The target was an OsmC family protein from Desulfatibacillum, possibly a single domain of it.

Target sequence: MQEDSQEMTVEVIQVETLVRPGENRRIIAQGRGHEIVMDMKKEMMGDDSGPTPPELLAMALGGCMVNIARIMMEQKGVKLNGLQVGVSGPIDPSKAMGLESSNPTGFVGLAIHVKLDADLPEVERQSFEQELCKRCALCDTIANPAPLDIQFGWNS

Its site consisted mostly of loops. One stretch, from M40 to D47, mixed methionines with charged residues; another, from D92 to S102, included a short helix bearing P93 and M97. R25 contributed from a separate loop. The binder was an 88-residue helical miniprotein.

Starting sequence: GVEDAKEKIDASIKFLGKLEGVKDEEALKRFWTAFMLEGLSIEELEKIYEHASKKAEELKESGESPDEELVAKALAEAAKEELEKKKQ

The two are predicted to dock like this:
Amino acid sequence: MQEDSQEMTVEVIQVETLVRPGENRRIIAQGRGHEIVMDMKKEMMGDDSGPTPPELLAMALGGCMVNIARIMMEQKGVKLNGLQVGVSGPIDPSKAMGLESSNPTGFVGLAIHVKLDADLPEVERQSFEQELCKRCALCDTIANPAPLDIQFGWNS
Amino acid sequence: GVEDAKEKIDASIKFLGKLEGVKDEEALKRFWTAFMLEGLSIEELEKIYEHASKKAEELKESGESPDEELVAKALAEAAKEELEKKKQ
Repeated sequence: MQEDSQEMTVEVIQVETLVRPGENRRIIAQGRGHEIVMDMKKEMMGDDSGPTPPELLAMALGGCMVNIARIMMEQKGVKLNGLQVGVSGPIDPSKAMGLESSNPTGFVGLAIHVKLDADLPEVERQSFEQELCKRCALCDTIANPAPLDIQFGWNS
Repeated sequence: GVEDAKEKIDASIKFLGKLEGVKDEEALKRFWTAFMLEGLSIEELEKIYEHASKKAEELKESGESPDEELVAKALAEAAKEELEKKKQ
């Protein structure tokens, strides 16, 4: 289990969520008084009443990119005229469903497409792009996988 | 209701027919039992059996979607097995 080397001198913000099953195949996720409803698609016997868990992961990743890009433009005093982040990637649900597959259980890969319309000088754009990728917390979490500590309890 | 389940079944047959594991009849039957058939009444199972059988026949006659036919047949077989189990 590894923490940021700054842990001794900096208070780390704790992210806490609680996720439980809802009606049918819905999934109810809560944190800090907010609620998100996930679901399965109809072809997986859900009601398609919200994003699937893989879709929510992609949405969170895109949201992080949007947030950091906006912050960076504000710090540079640059007007951001437009911003769009698309996140996509193939995922084969076979193994999760108990079927055999030559593909892995998770995303094979993720592609992130960022479209920026801003008055940032051309000469600064490559540096901006590199810094955005470094400052995106969820990009970092996925690209440099954080350790998982999984604990089970039974028969409460 | 019943019409909602049939819509989901039809969508699922198309989706599963694209997966490489579709040729494993026993795995498909386990999937259908866990995801569709668990907890259904005899009346509901009979309706699912009828729908799956009709869909499998339609797919056989078209000849265009042999993998989808296998998925539909697996549902009909799983439903039939669940019916037999509940009628004992």

All structures were computed, and every verdict on binding came from a prediction of the interface, never a measurement. Each round applied swaps to the best binder so far, called the reference.

Round 1 swapped I to R at position 9, L to K at 16 and E to F at 20. Predicted binding was far weaker than the reference's. The binder's I9 had grazed target M45, its L16 had rested on M97, and its E20 had hydrogen-bonded to S102. The variant had no reliable pose, but placing charges beside methionines while removing a polar anchor plausibly hurt.

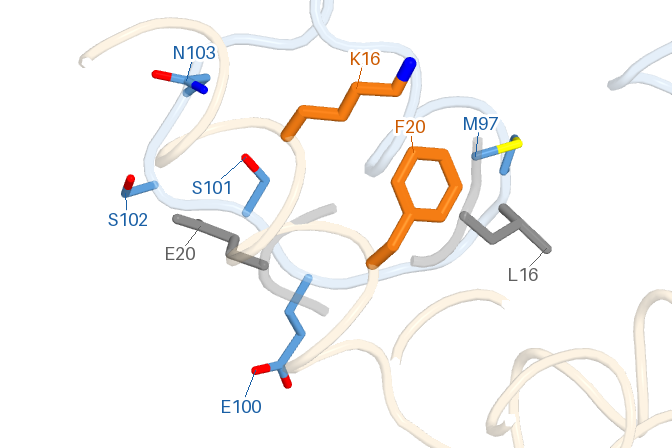
E to F at 20 and L to K at 16, overlaid on the earlier pose near target M97 and S102, with old side chains gray, new ones orange and target residues blue. Only one of the repeated predictions is pictured each time, with dashes for its possible hydrogen bonds; the text follows the consensus of the predictions, so the two can differ.

In round 2, A to L at position 11 and F to M at 35 were predicted to make a better binder. Leucine reached target K42 as well as E43, presumably covering the nonpolar stems of these charged residues. Methionine kept the backbone hydrogen bond and packing with target R25, while trading M40 for M45. Both swaps entered the reference, their shares of the gain unknown.

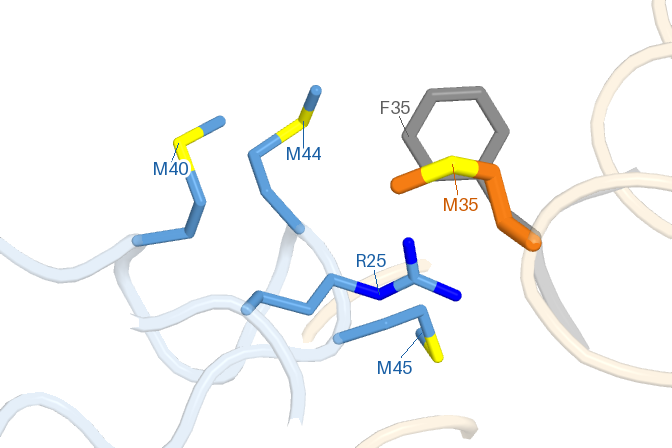
F to M at 35, with target R25, M40, M44 and M45.

With S to G at position 12, F to M at 15 and G to V at 21, round 3 underperformed the reference in prediction. Glycine lacked the serine's hydrogen bond to the target's E43 backbone, and methionine fell short of P93, which the ring had reached. Valine's new packing against target L99 apparently could not compensate.

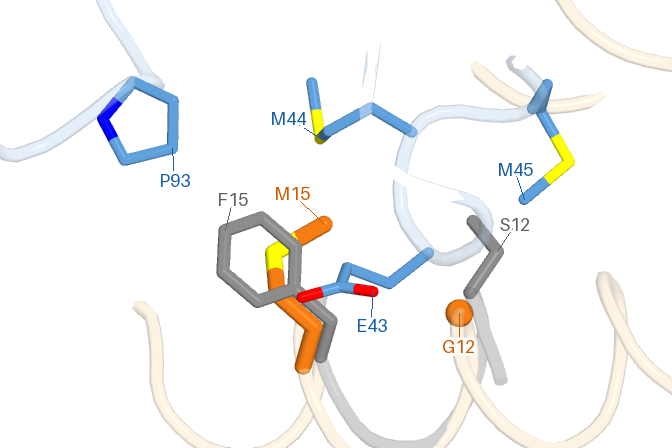
F to M at 15 and S to G at 12, with target E43, M44 and P93.

For round 4, E to R at position 20 and A to R at 34, the computed outcome was a loss. The glutamate had hydrogen-bonded to target S101 and S102, and the alanine had brushed R25. Neither arginine found a lasting partner, perhaps because one could not accept hydrogen bonds and the other faced a like charge.

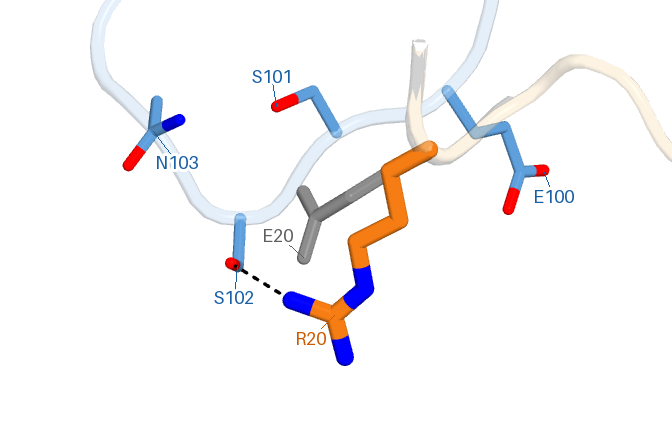
E to R at 20, with target S101 and S102.

Round 5 introduced D to Y at position 4 and G to Q at 21, and was predicted to bind more loosely. Tyrosine replaced a like-charge pairing with a hydrogen bond to target D47 and packed against K42, while glutamine settled against target E100. These seemingly favorable contacts did not explain the result.

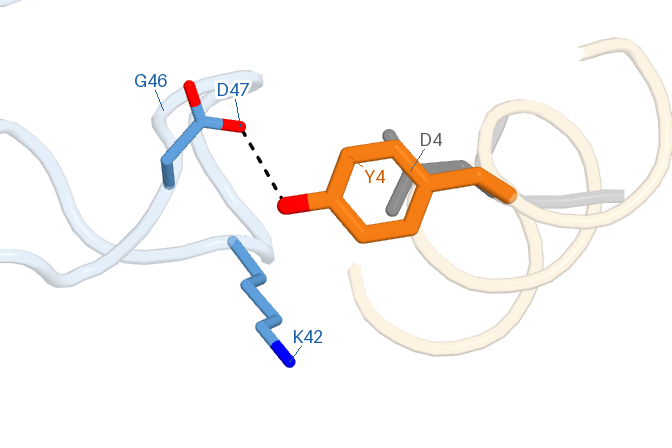
D to Y at 4, with target K42 and D47.

In round 6, K to P at position 8 and E to R at 20 left a much poorer binder by prediction. No dependable pose emerged. The lysine had packed against target K42 and M45, hydrogen-bonded to the G46 backbone and formed a salt bridge with D47. Proline could supply neither polar interaction and probably disturbed the first helix, compounding the loss of the binder's E20.

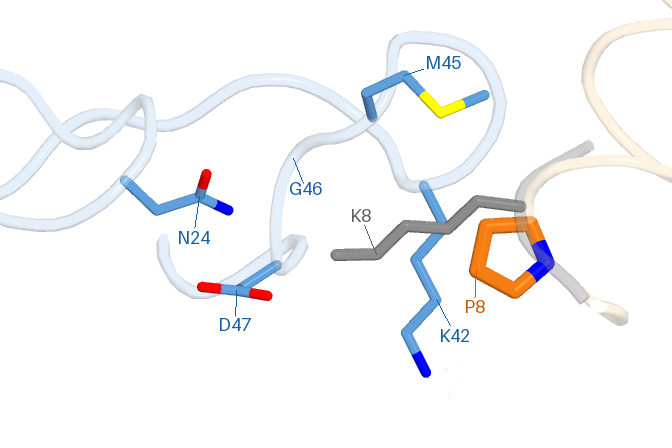
K to P at 8, with target K42, M45, G46 and D47.

Carrying K to Y at position 8 and F to N at 15, round 7 fell far below the reference in modelled binding. Its placement was uncertain. Tyrosine offered no charge for target D47, and the small, polar asparagine seemed a poor substitute for a ring lying against M44 and P93.

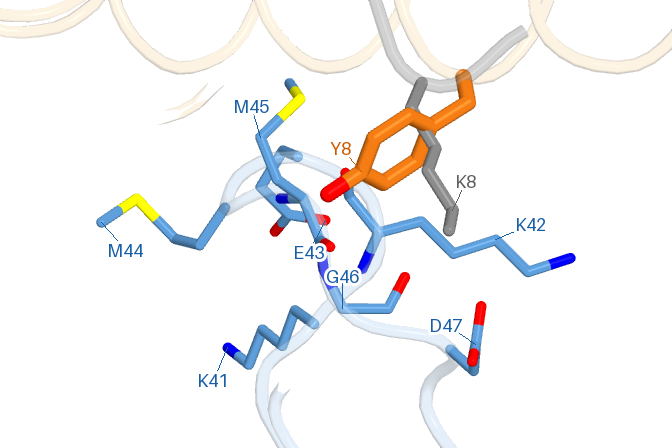
K to Y at 8, overlaid on the earlier pose near target K42, M45 and D47.

Round 8, R to P at position 30 and W to Q at 32, brought a predicted loss. Proline skimmed target M97 and G98, where arginine had made no steady contact. Glutamine gave up the tryptophan's packing on target M45, and neighboring contacts rearranged, possibly because proline distorted the second helix.

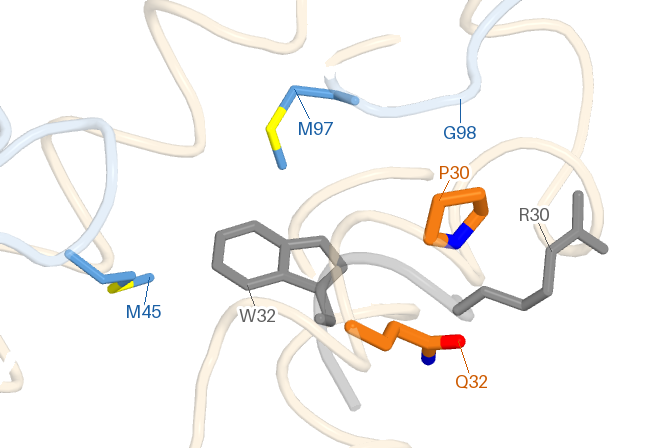
R to P at 30 and W to Q at 32, with target M45, M97 and G98.

Round 9 combined L to P at position 11, A to R at 27 and M to E at 36. Expected binding dropped sharply. The pose was unresolved, but the original residues had all been nonpolar, lying respectively by target K42 and E43, G98 and L99, and M45. A helix breaker and two charges were likely ill suited to those places.

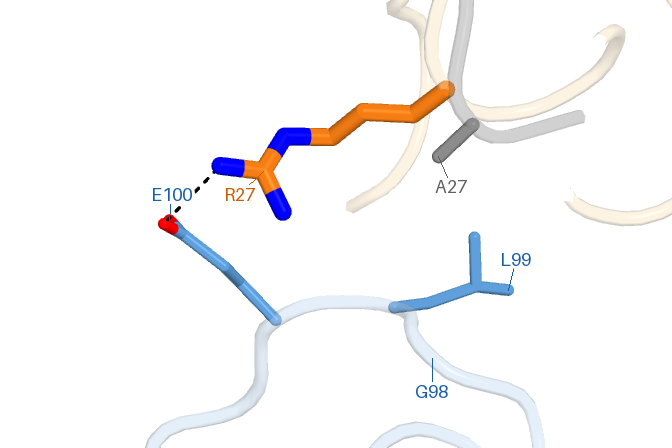
A to R at 27, with target G98, L99 and E100.

In round 10, S to N at position 12 and E to Q at 20 were predicted to make a poorer binder. Asparagine preserved the bond to the target's E43 backbone and added packing on M45, but the binder's W32 and M36 lost that methionine. Glutamine kept the bonds to target S102 and removed a like charge near D92, yet lost the bond to S101. Either trade might have been costly.

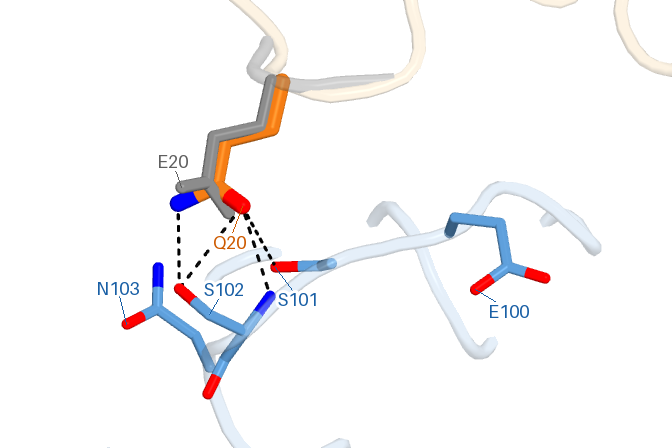
E to Q at 20, with target S101 and S102.

With L to M at position 11, F to Y at 15 and A to R at 34, round 11 trailed the reference in prediction. Methionine and tyrosine retained their predecessors' partners, while arginine again lost the light touch on target R25. The contacts changed too little to identify a cause.

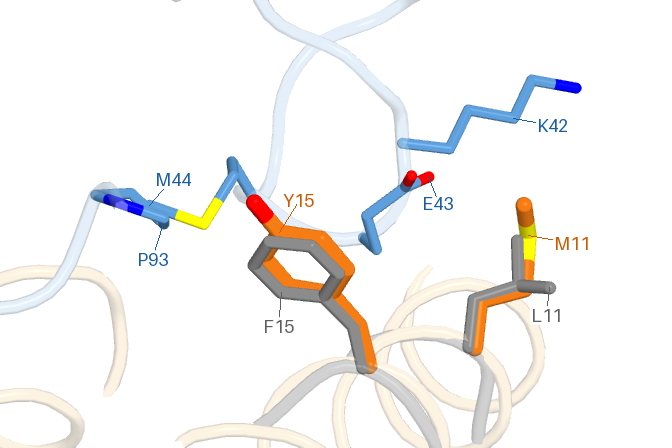
F to Y at 15 and L to M at 11, with target K42, E43, M44 and P93.

The computed outcome of round 12, K to E at position 8 and L to Y at 16, was a large loss. No pose could be trusted. Reversing the charge presumably turned attraction to target D47 into repulsion, and tyrosine may have crowded M97.

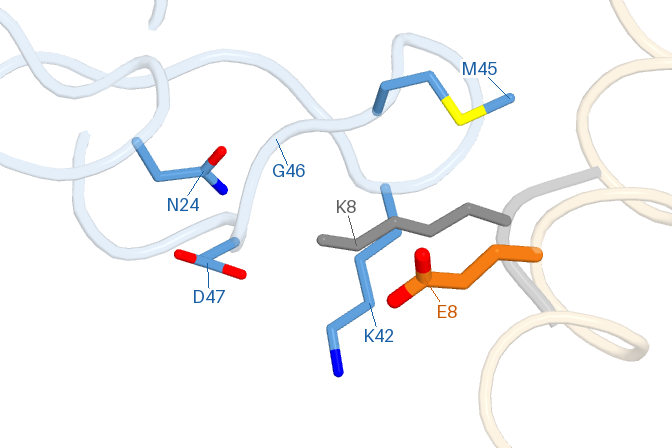
K to E at 8, with target K42, G46 and D47.

Round 13 swapped F to W at position 31 and M to L at 36, and was predicted to bind more tightly. The broader indole spanned target M44 and M97, where phenylalanine in the reference had reached only M97. Leucine maintained packing on target M45, and the binder's L19 gained contact with M97. Fuller coverage of the methionines was a plausible reason, and both swaps were carried forward.

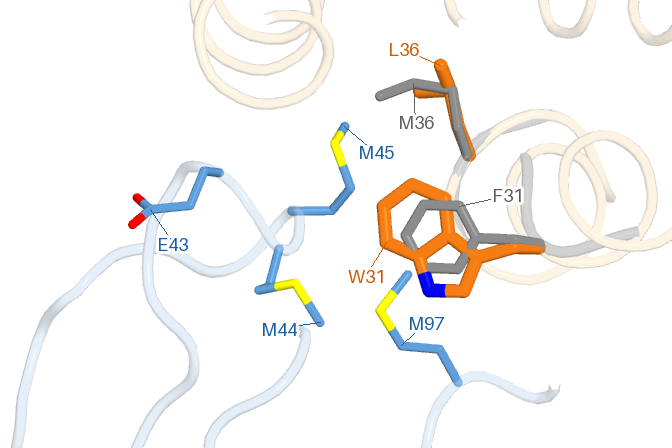
F to W at 31 and M to L at 36, with target M44, M45 and M97.

In round 14, S to R at position 12, E to Y at 20 and M to D at 35 made a far poorer binder by prediction. The model found no convincing pose. The swaps removed side chains bonded to target E43 and S102, and put a carboxylate where methionine had nestled against R25, M40 and M45, a largely nonpolar setting that probably disfavored it.

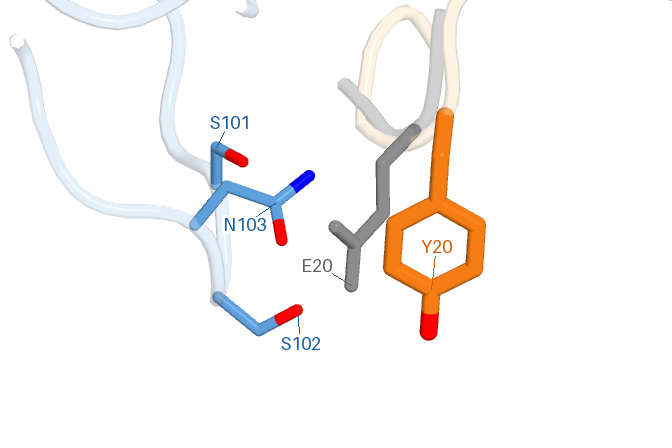
E to Y at 20, overlaid on the earlier pose near target S101 and S102.

With L to V at position 16, W to Y at 32 and S to T at 41, round 15 outperformed the reference in prediction. The smaller valine and tyrosine only brushed target M97 and M45, and position 41 stayed clear of the target. The binder's A34 gained a backbone hydrogen bond to target R25, so trimming bulk may have let the second helix seat better. All three swaps were kept.

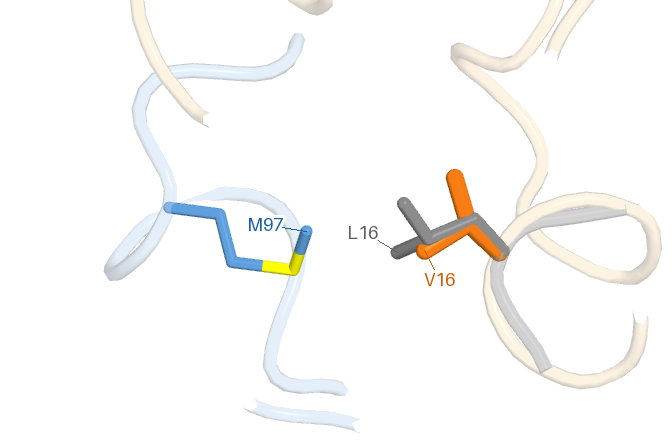
L to V at 16, with target M97.

For round 16, F to D at position 15 and A to P at 34, the predicted result was a heavy loss. The pose was indeterminate. Aspartate would have set a negative charge beside target E43 in place of the ring, and proline likely disrupted the backbone that bonded to R25.

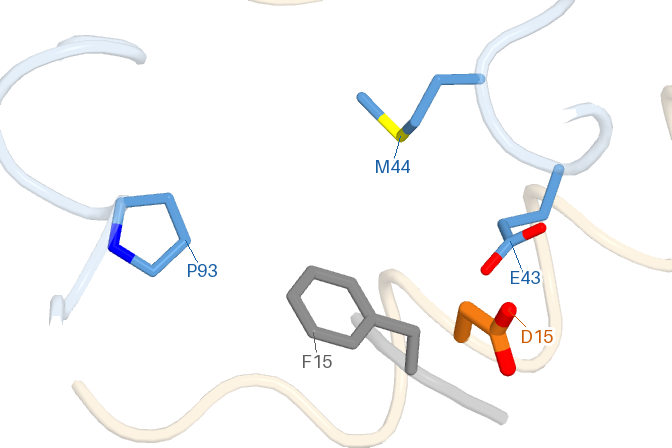
F to D at 15, with target E43, M44 and P93.

Round 17, M to P at position 35 and A to T at 79, was predicted to bind far more loosely. Proline lost the methionine's packing and backbone bond, and the binder's A34 also let go of target R25, although its W31 picked up a bond there. Position 79 made no steady target contact before or after, making proline the likelier cause.

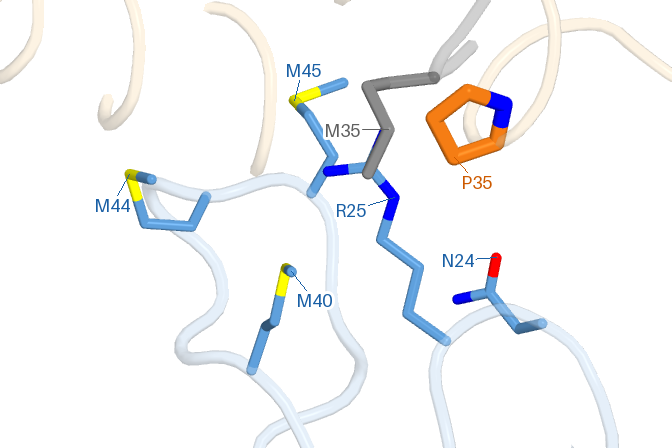
M to P at 35, with target R25, M40 and M45.

In round 18, F to L at position 15 and A to G at 27 were predicted to weaken the binder. Leucine held target E43 and M44 but missed P93, as methionine had, and glycine merely grazed L99. New contacts with target S94, L99 and E100 apparently did not offset the binder's L19 leaving M97 and its A34 leaving R25.

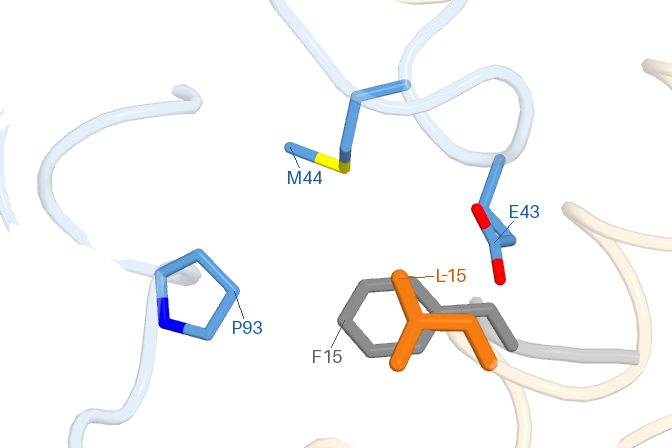
F to L at 15, with target E43, M44 and P93.

The best design was therefore that of round 15, which included the swaps from rounds 2 and 13. It had a confidently modelled interface and was predicted to bind far better than the start.

Final sequence: GVEDAKEKIDLSIKFVGKLEGVKDEEALKRWYTAMLLEGLTIEELEKIYEHASKKAEELKESGESPDEELVAKALAEAAKEELEKKKQ

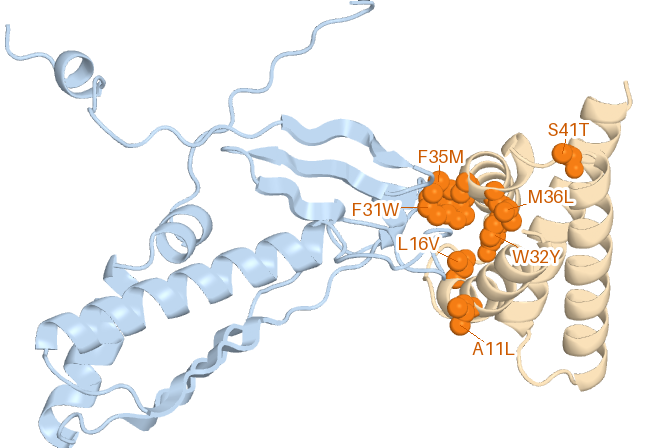
The whole final complex, with the target pale blue, the binder pale orange and side chains differing from the start as orange spheres.

The predictions favored nonpolar coverage of the target's methionines and P93: on the binder, F15 against M44 and P93, W31 across M44 and M97, M35 against M40 and M45, and L36 on M45, with L11 along K42 and E43. Around these they favored polar anchors, namely the binder's K8 for G46 and D47, S12 for the E43 backbone, E20 for S102, and an intact backbone at 34 and 35 for R25. Positions 16 and 32 tolerated smaller side chains.

Because swaps always came in groups, these preferences remained inferences. The predictions argued against prolines in the contacting helices, charges facing the methionines, and replacing the binder's K8, F15 or E20, even with close relatives at the latter two.